The target is the MIF4G domain-containing protein from Owenia fusiformis.

Target sequence: MTKGRQFELTLSEIDLESYIPEAQPYILQALEDPKSVGRVILIEVANTIVNRAWEDKGYNGTAAKICSQICEKEFQAEKHDVIPTYAFRNGLIHQLTLLYDDREEMRATNIDYWVSFVQFQAGLFDLVKDSTGSGLTTITNILYDCLEDLAKPPCIHNSKEAVALWTILTSIGYNLSKDSPQRMQKLMVILRESFLSQKTNTKTRDILLNIIELNAGGWKMSSALESYYFNIIAL

Starting nanobody, numbered sequentially along the chain: QVQLVESGGGLVQAGGSLRLSCAASGFTSRFYILYWYRQAPGKEREWVAAIISIDDSTEYADSVKGRFTISRDNAKNTVYLQMNSLKPEDTAVYYCYVRRFREYWGQGTQVTVSA

A model of the two together, with the target as the first chain:
């Protein structure tokens, strides 16, 4: 497998000094050689990165890049093992599952935490790949579960959540549909139901219509159409 | 509502054994990492052991390796810490801890190891 996408992760971007001092050397060690880090410590590194991802909306993209690099190093180090552990990847997936179960408390505490959590998972879908270049099945399934929650009440009635849904789907909707066409069809049924609801306001209705039309058109939009919908939804 | 309740603490002579229990309730997920921490008088709370609920994999602090064993009973939603070959320096309040979106601590159970 070759990476279809290159990114550079700098020490400045990682912003290591914002992590607690005890975590800093382990984050660096995990980025360089995750196999040299103990299983429980790798899980704690995953938890620390994930916690920062949902807590700090501006960092969720960086967090996804860090996770992608650690997962890739881990895969390369273990791919020839008789019984690979993939401790970081599995710890990451476990943490996502735990946080998804707590999503209602997360949302009630601060909607930005919940939105950042979903955005982080979209970044993971985009950057963390299996050997065939596809997204990891468990990450993809949790992401679809989050998107379905965003697409129905009460989340769809909140403008931040509706815009987050639109932003994610305009960015990765093609790849999500290609990866899991039946999950995308289910999501479109939910979006259509929310579009037809009497409670749905005009801005949200425009967002939902745009997403439904993008899916029907194969997630391709002309520059003129893209400018038109951006002006309606962003304003 | 998530609740963690420790039990099994007490007074024991050096070289003796105790088994602590942590009963967990109010969790909706089958997945958790449960930690044991301890805090001696005048010291900071320190990590002791951890168990991952999915595959029961475990890890221990160097100070307790070979003496303590963490285990889990799925049917009772309970985690145990078997403490053997106890030393006076193991004297502390022992806490179970789970972190999800929020942190959850038990109330603690006192372990006292006499010389």
């Amino acid at each position: 497998m070759t990476k279809g996408r290159q990114f550079e992760l700098t020490l400045s971007e990682i912003d290591l000094e914002s992590y607690i001092p005890e975590a800093q050397p382990y984050i660096l060690q995990a980025l360089e050689d995750p196999k040299s880090v103990g299983r429980v410590i790798l899980i704690e590194v995953a938890n620390t990165i994930v916690n920062r991802a949902w807590e700090d909306k501006g960092y969720n993209g960086t967090a996804a890049k860090i996770c992608s690099q650690i997962c890739e190093k881990e895969f390369q180090a273990e791919k020839h093992d008789v019984i690979p552990t993939y401790a970081f990847r599995n710890g990451l997936i476990h943490q996502l599952t735990l946080l998804y179960d707590d999503r209602e408390e997360m949302r009630a505490t601060n909607i930005d935490y919940w939105v950042s959590f979903v955005q982080f998972q979209a970044g993971l879908f985009d950057l963390v790949k299996d050997s065939t270049g596809s997204g990891l099945t468990t990450i993809t399934n949790i992401l679809y579960d989050c998107l379905e929650d965003l697409a129905k009440p009460p989340c769809i009635h909140n403008s931040k959540e509706a815009v987050a849904l639109w932003t994610i789907l305009t960015s990765i909707g093609y790849n999500l549909s290609k990866d899991s066409p039946q999950r995308m069809q289910k999501l479109m049924v939910i979006l259509r139901e929310s579009f037809l609801s009497q409670k749905t306001n005009t801005k949200t209705r425009d967002i939902l219509l745009n997403i439904i039309e993008l899916n029907a058109g194969g997630w391709k939009m002309s520059s003129a159409l893209e400018s038109y919908y951006f002006n309606i939804i962003a304003l | 509502q998530v609740q963690l309740v420790e039990s099994g603490g007490g007074l024991v002579q050096a070289g003796g054994s105790l088994r602590l229990s942590c009963a967990a309730s109010g969790f909706t997920s089958r997945f958790y990492i449960l930690y044991w921490y301890r805090q001696a008088p005048g010291k900071e709370r320190e990590w002791v052991a951890a168990i991952i609920s999915i595959d029961d994999s475990t890890e221990y602090a160097d100070s307790v390796k070979g003496r303590f064993t963490i285990s889990r009973d799925n049917a009772k939603n309970t985690v145990y810490l078997q403490m053997n070959s106890l030393k006076p320096e193991d004297t502390a309040v022992y806490y179970c801890y789970v972190r999800r979106f929020r942190e959850y601590w038990g109330q603690g159970t006192q372990v006292t190891v006499s010389a």

All structures and changes in binding described here are computed predictions, with no measurement to confirm them.

## Design 1: Arg100→Gly

Binding-wise, the Arg100→Gly variant is predicted to be impaired. In the starting nanobody, Arg100 of CDR3 forms salt bridges with the target's Asp101 and Asp102. Glycine has no side chain to pair with these acids and may also loosen the loop, though the variant yields no reliable pose to check this against. The starting sequence remains the working design.

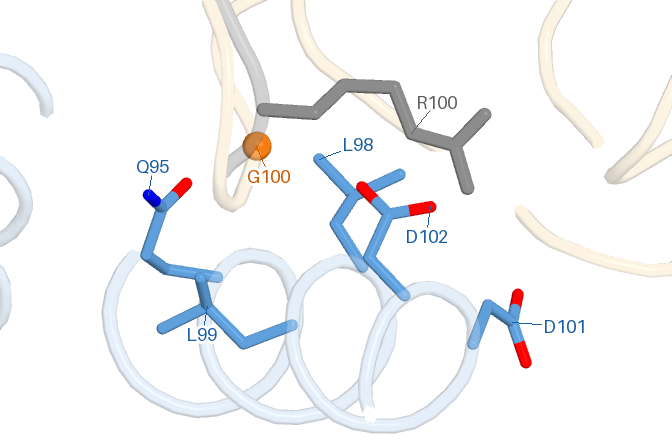
Arg100→Gly near target Asp101 and Asp102, with the old side chain in gray, the new residue in orange and target residues in blue. These views use one predicted model apiece and draw its polar contacts as dashes; the description keeps to bonds found in a majority of the models.

## Design 2: Glu59→Lys and Tyr104→Trp

In silico, Glu59→Lys with Tyr104→Trp should sharply lower affinity. Glu59 in CDR2 rests against target Val40, while Tyr104 in CDR3 only grazes target Glu105. The variant cannot be placed with confidence, and these modest contacts do not reveal whether the charge reversal or the larger ring is responsible. Neither replacement is kept.

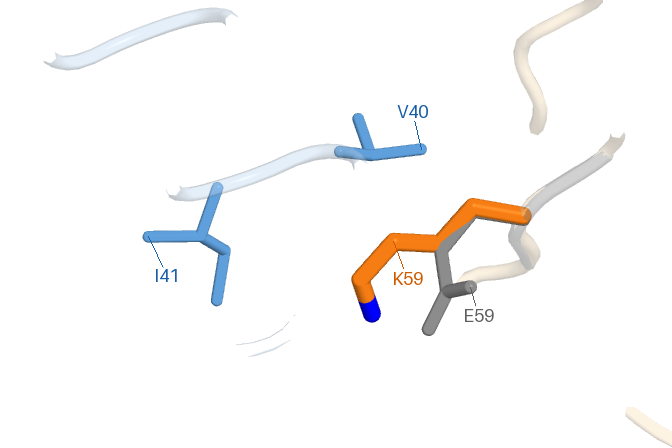
Glu59→Lys, overlaid on the working design's pose, beside target Val40 and Ile41.

## Design 3: Ile52→Leu and Arg100→Asn

Together, Ile52→Leu and Arg100→Asn greatly weaken predicted affinity. Ile52 in CDR2 lies against target Ile43, and leucine branches differently, while a short, neutral asparagine cannot reproduce the salt bridges of the binder's Arg100. Either could matter, and no dependable pose emerges. Both are dropped.

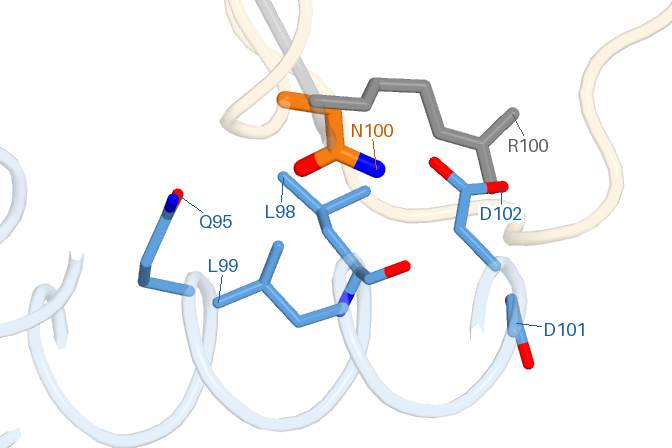
Arg100→Asn, overlaid on the working design's pose, near target Gln95, Asp101 and Asp102.

## Design 4: Phe101→Tyr

By the model's reckoning, the Phe101→Tyr variant is a weaker binder than the working design. Phe101 in CDR3 nestles among target Trp54, Asp102, Glu105, Met106, Thr109 and Tyr113, and its backbone hydrogen-bonds to that aspartate. Tyrosine adds only a hydroxyl, which may crowd the pocket or be costly to bury, although its placement is uncertain. Phenylalanine stays.

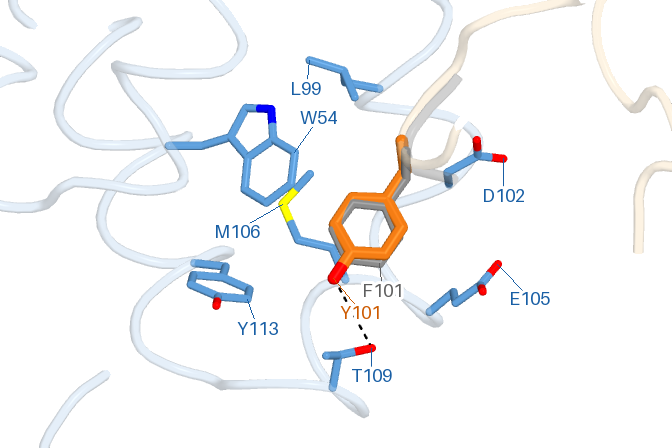
Phe101→Tyr among target residues including Trp54, Met106 and Tyr113.

## Design 5: Ser29→Thr and Arg100→Asn

The mutant carrying Ser29→Thr and Arg100→Asn is expected to bind far less avidly than the working design. Ser29 in CDR1 hydrogen-bonds to target Asp101, so both replacements alter partners of the same acid. There is no trustworthy new pose. Losing arginine is a plausible cause, given Design 1, but threonine's share cannot be separated out. Neither is retained.

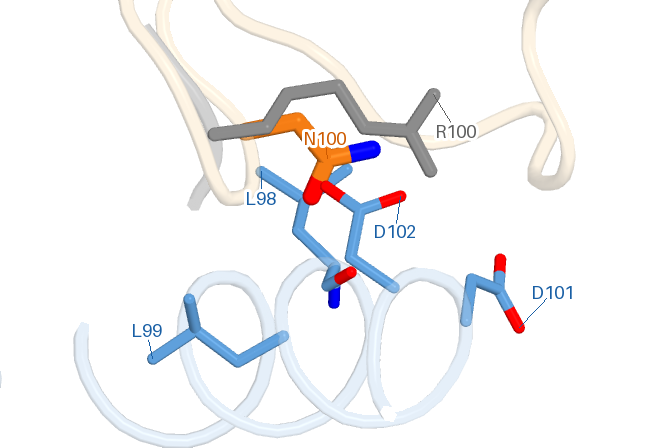
Arg100→Asn, superimposed on the working design's pose, near target Leu98, Asp101 and Asp102.

## Design 6: Phe101→Ser

In modelled binding, the Phe101→Ser variant is severely impaired. It has no well-defined pose, but a small polar side chain would presumably leave the pocket by target Trp54, Met106 and Tyr113 unfilled. That fits the milder loss with tyrosine, which preserves the ring. The working design is unchanged.

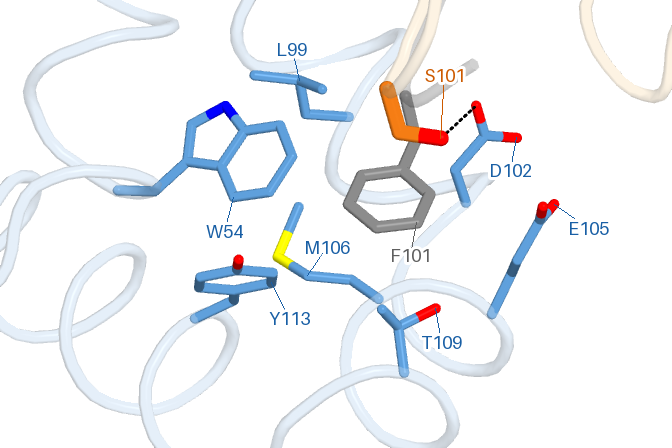
Phe101→Ser with target Trp54, Met106 and Tyr113 nearby.

## Design 7: Tyr35→Trp and Ile52→Val

In silico, Tyr35→Trp with Ile52→Val should raise affinity substantially. In CDR1, Trp35 still leans on target Glu44 but lacks tyrosine's hydrogen bond to it. In CDR2, Val52 keeps the contact with target Ile43 and adds Val40.

Elsewhere, binder Glu59 now meets target Ile41, and binder Arg99 forms a salt bridge with target Glu55. Binder Ser29 loses its hydrogen bond to target Asp101, and binder Phe31 leaves target Thr97. The nanobody may be settling more snugly against the hydrophobic patch, though neither replacement can be credited alone. This becomes the working design.

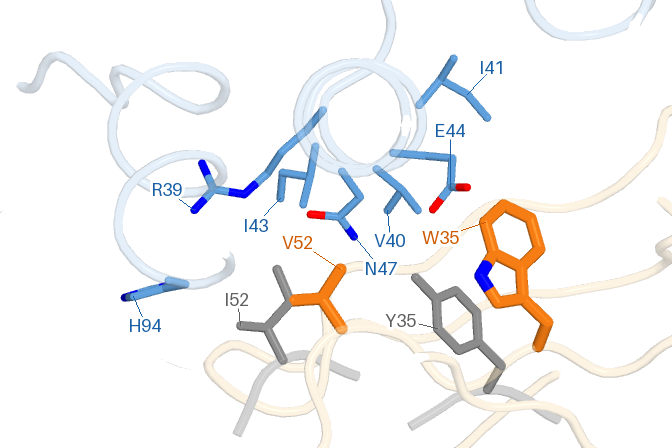
Tyr35→Trp and Ile52→Val beside target Val40, Ile43 and Glu44.

## Design 8: Ile33→Val and Thr58→Leu

The pair Ile33→Val and Thr58→Leu weakens computed affinity. Ile33 in CDR1 presses against target Ile43, which valine, one carbon smaller, scarcely reaches. Position 58 in CDR2 only brushes target Val40 with either side chain. Lost packing at 33 is thus the likelier explanation, though it is not tested alone. Both replacements are set aside.

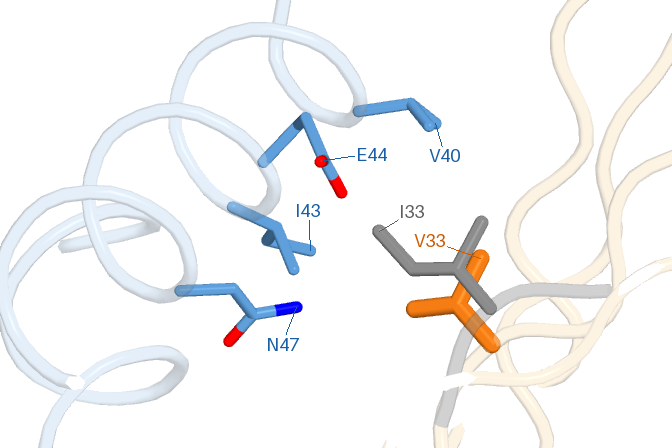
Ile33→Val next to target Ile43 and Glu44.

## Design 9: Tyr32→Met and Tyr104→Phe

The model rates the variant with Tyr32→Met and Tyr104→Phe a stronger binder than the working design. Tyr32 in CDR1 has no consistent partner, whereas flexible methionine lies against target Ile43, Gly91, His94 and Gln95. Phe104 gives up tyrosine's faint contact with target Glu105, and binder Arg100 gains a hydrogen bond to the backbone of target Leu98. The contacts point to Met32 without isolating it. Both replacements enter the working design.

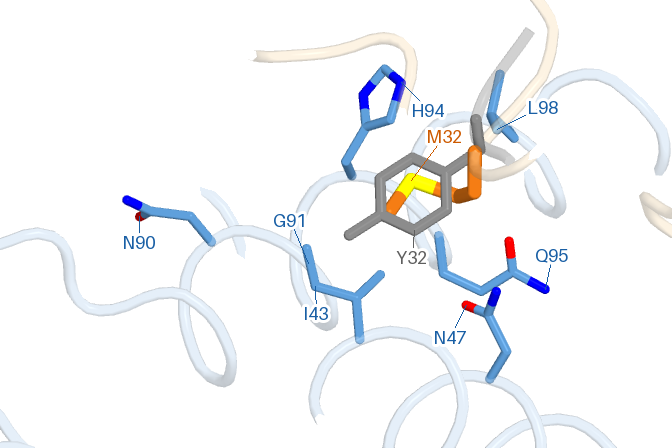
Tyr32→Met beside target Ile43, Gly91, His94 and Gln95.

## Design 10: Arg99→Leu and Arg100→His

The mutant with Arg99→Leu and Arg100→His is predicted to bind much less avidly than the working design. In CDR3, Arg99 contacts target Asn51 and pairs with Glu55, while Arg100 engages target Leu98 and Asp102. Leucine is uncharged and histidine mostly so, which probably costs both salt bridges, although no convincing pose is available. The arginines stay.

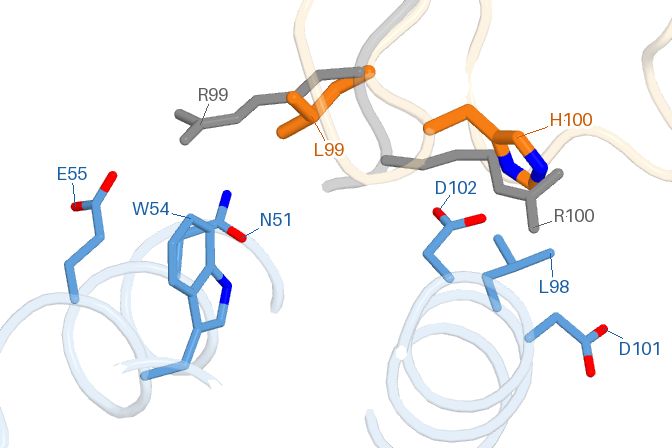
Arg99→Leu and Arg100→His, overlaid on the working design's pose, near target Asn51, Glu55 and Asp102.

## Design 11: Met32→Asn

Binding-wise, the Met32→Asn variant is predicted to be improved. Asparagine gives up much of methionine's packing but stays against target His94, and it hydrogen-bonds to target Asn47, Gln95 and the backbone of Gly91. The backbone of binder Phe31 also gains a hydrogen bond to target His94. An amide both donates and accepts hydrogen bonds, which seems to suit this largely polar site. Asn32 joins the working design.

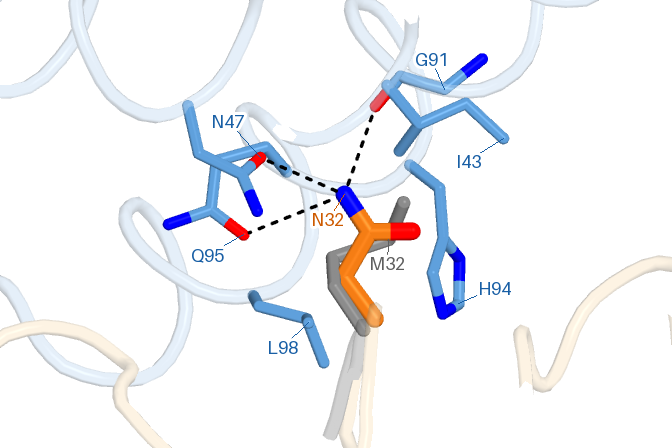
Met32→Asn among target Asn47, Gly91, His94 and Gln95.

## Design 12: Phe101→Pro

In silico, Phe101→Pro should lower affinity by a wide margin. Proline touches target Trp54 and Leu99 but misses the rest of the pocket, and it has no backbone NH to offer target Asp102. Binder Arg102 loses its packing against target Glu105 and its hydrogen bond to Thr109, and binder Ile54 leaves target Asn90. A hydrogen bond from binder Ser57 to target Arg39 apparently cannot compensate. Proline is rejected.

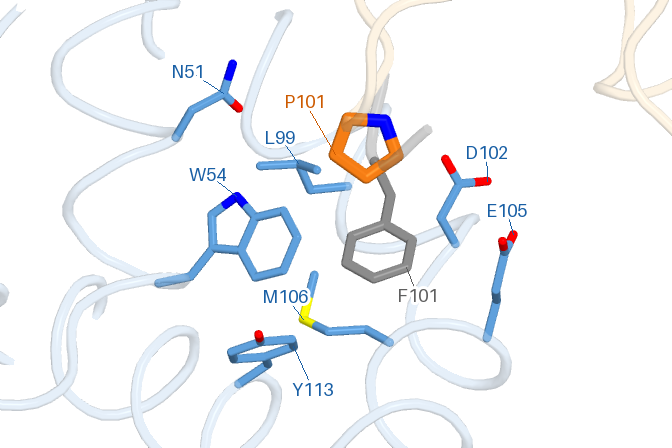
Phe101→Pro near target Trp54, Leu99 and Asp102.

## Design 13: Arg30→Asp

Arg30→Asp leaves predicted affinity about as it is. Arg30 in CDR1 lies on target Leu98 and forms a salt bridge with Asp101, whereas aspartate merely skims the leucine. The contacts do not explain why this loss is tolerated. The working design keeps arginine.

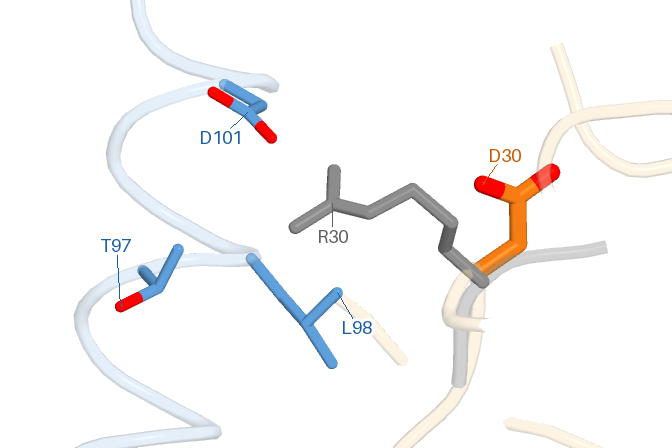
Arg30→Asp beside target Thr97, Leu98 and Asp101.

## Design 14: Ala50→Phe

By the model's reckoning, the Ala50→Phe variant is a far weaker binder than the working design. Ala50 in CDR2 hardly reaches target Val40. Phenylalanine contacts both Val40 and Ile41, while binder Ser57 and Arg99 gain contacts with target Arg39 and Asn51, respectively. However, binder Phe31 loses its hydrogen bond to target His94, and binder Val52 and Ile54 part from target Val40 and Asn90. The bulky ring may wedge its neighbours out of place, and it is not kept.

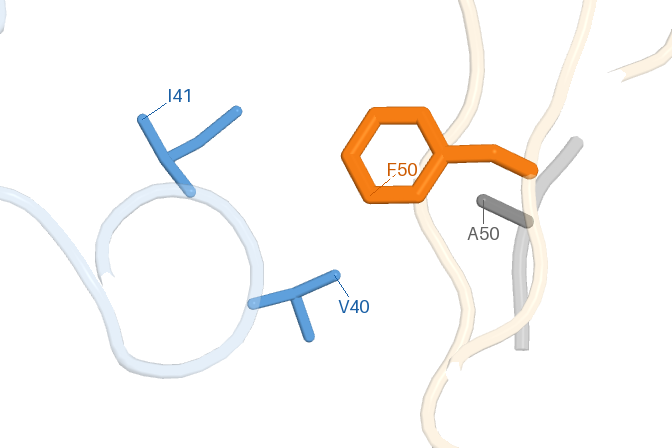
Ala50→Phe against target Val40 and Ile41.

## The resulting nanobody

Design 11 is the best overall, with predicted binding far better than the start. It carries Tyr32→Asn, Tyr35→Trp, Ile52→Val and Tyr104→Phe.

Final sequence: QVQLVESGGGLVQAGGSLRLSCAASGFTSRFNILWWYRQAPGKEREWVAAIVSIDDSTEYADSVKGRFTISRDNAKNTVYLQMNSLKPEDTAVYYCYVRRFREFWGQGTQVTVSA

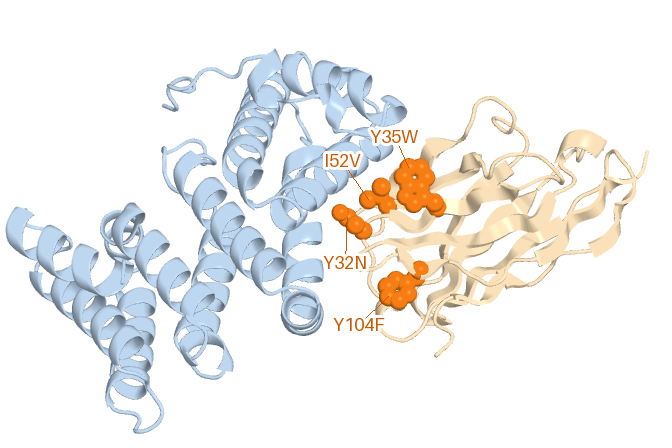
The whole final complex, with the target pale blue, the binder pale orange and side chains that differ from the start as orange spheres.

## What the target wants

In the binder's CDR3, the predictions favor phenylalanine at 101, filling the pocket by target Trp54, Met106 and Tyr113. They also favor arginine at 100, facing target Asp102. Binder Arg102 pairs with target Glu105, though it is never varied.

In CDR1 and CDR2, they favor a small amide at 32 to hydrogen-bond with target Asn47, Gly91 and Gln95. Along target Val40, Ile43 and Glu44, they favor well-fitted hydrophobic side chains: Trp35 and Val52 as a pair, and probably isoleucine at 33.

They argue against tyrosine, serine or proline at binder position 101, stripping positive charge from CDR3, and a bulky ring at 50. A contact alone is a poor guide to predicted affinity, since the salt bridge at binder position 30 appears dispensable and extra packing at 50 comes with a large loss.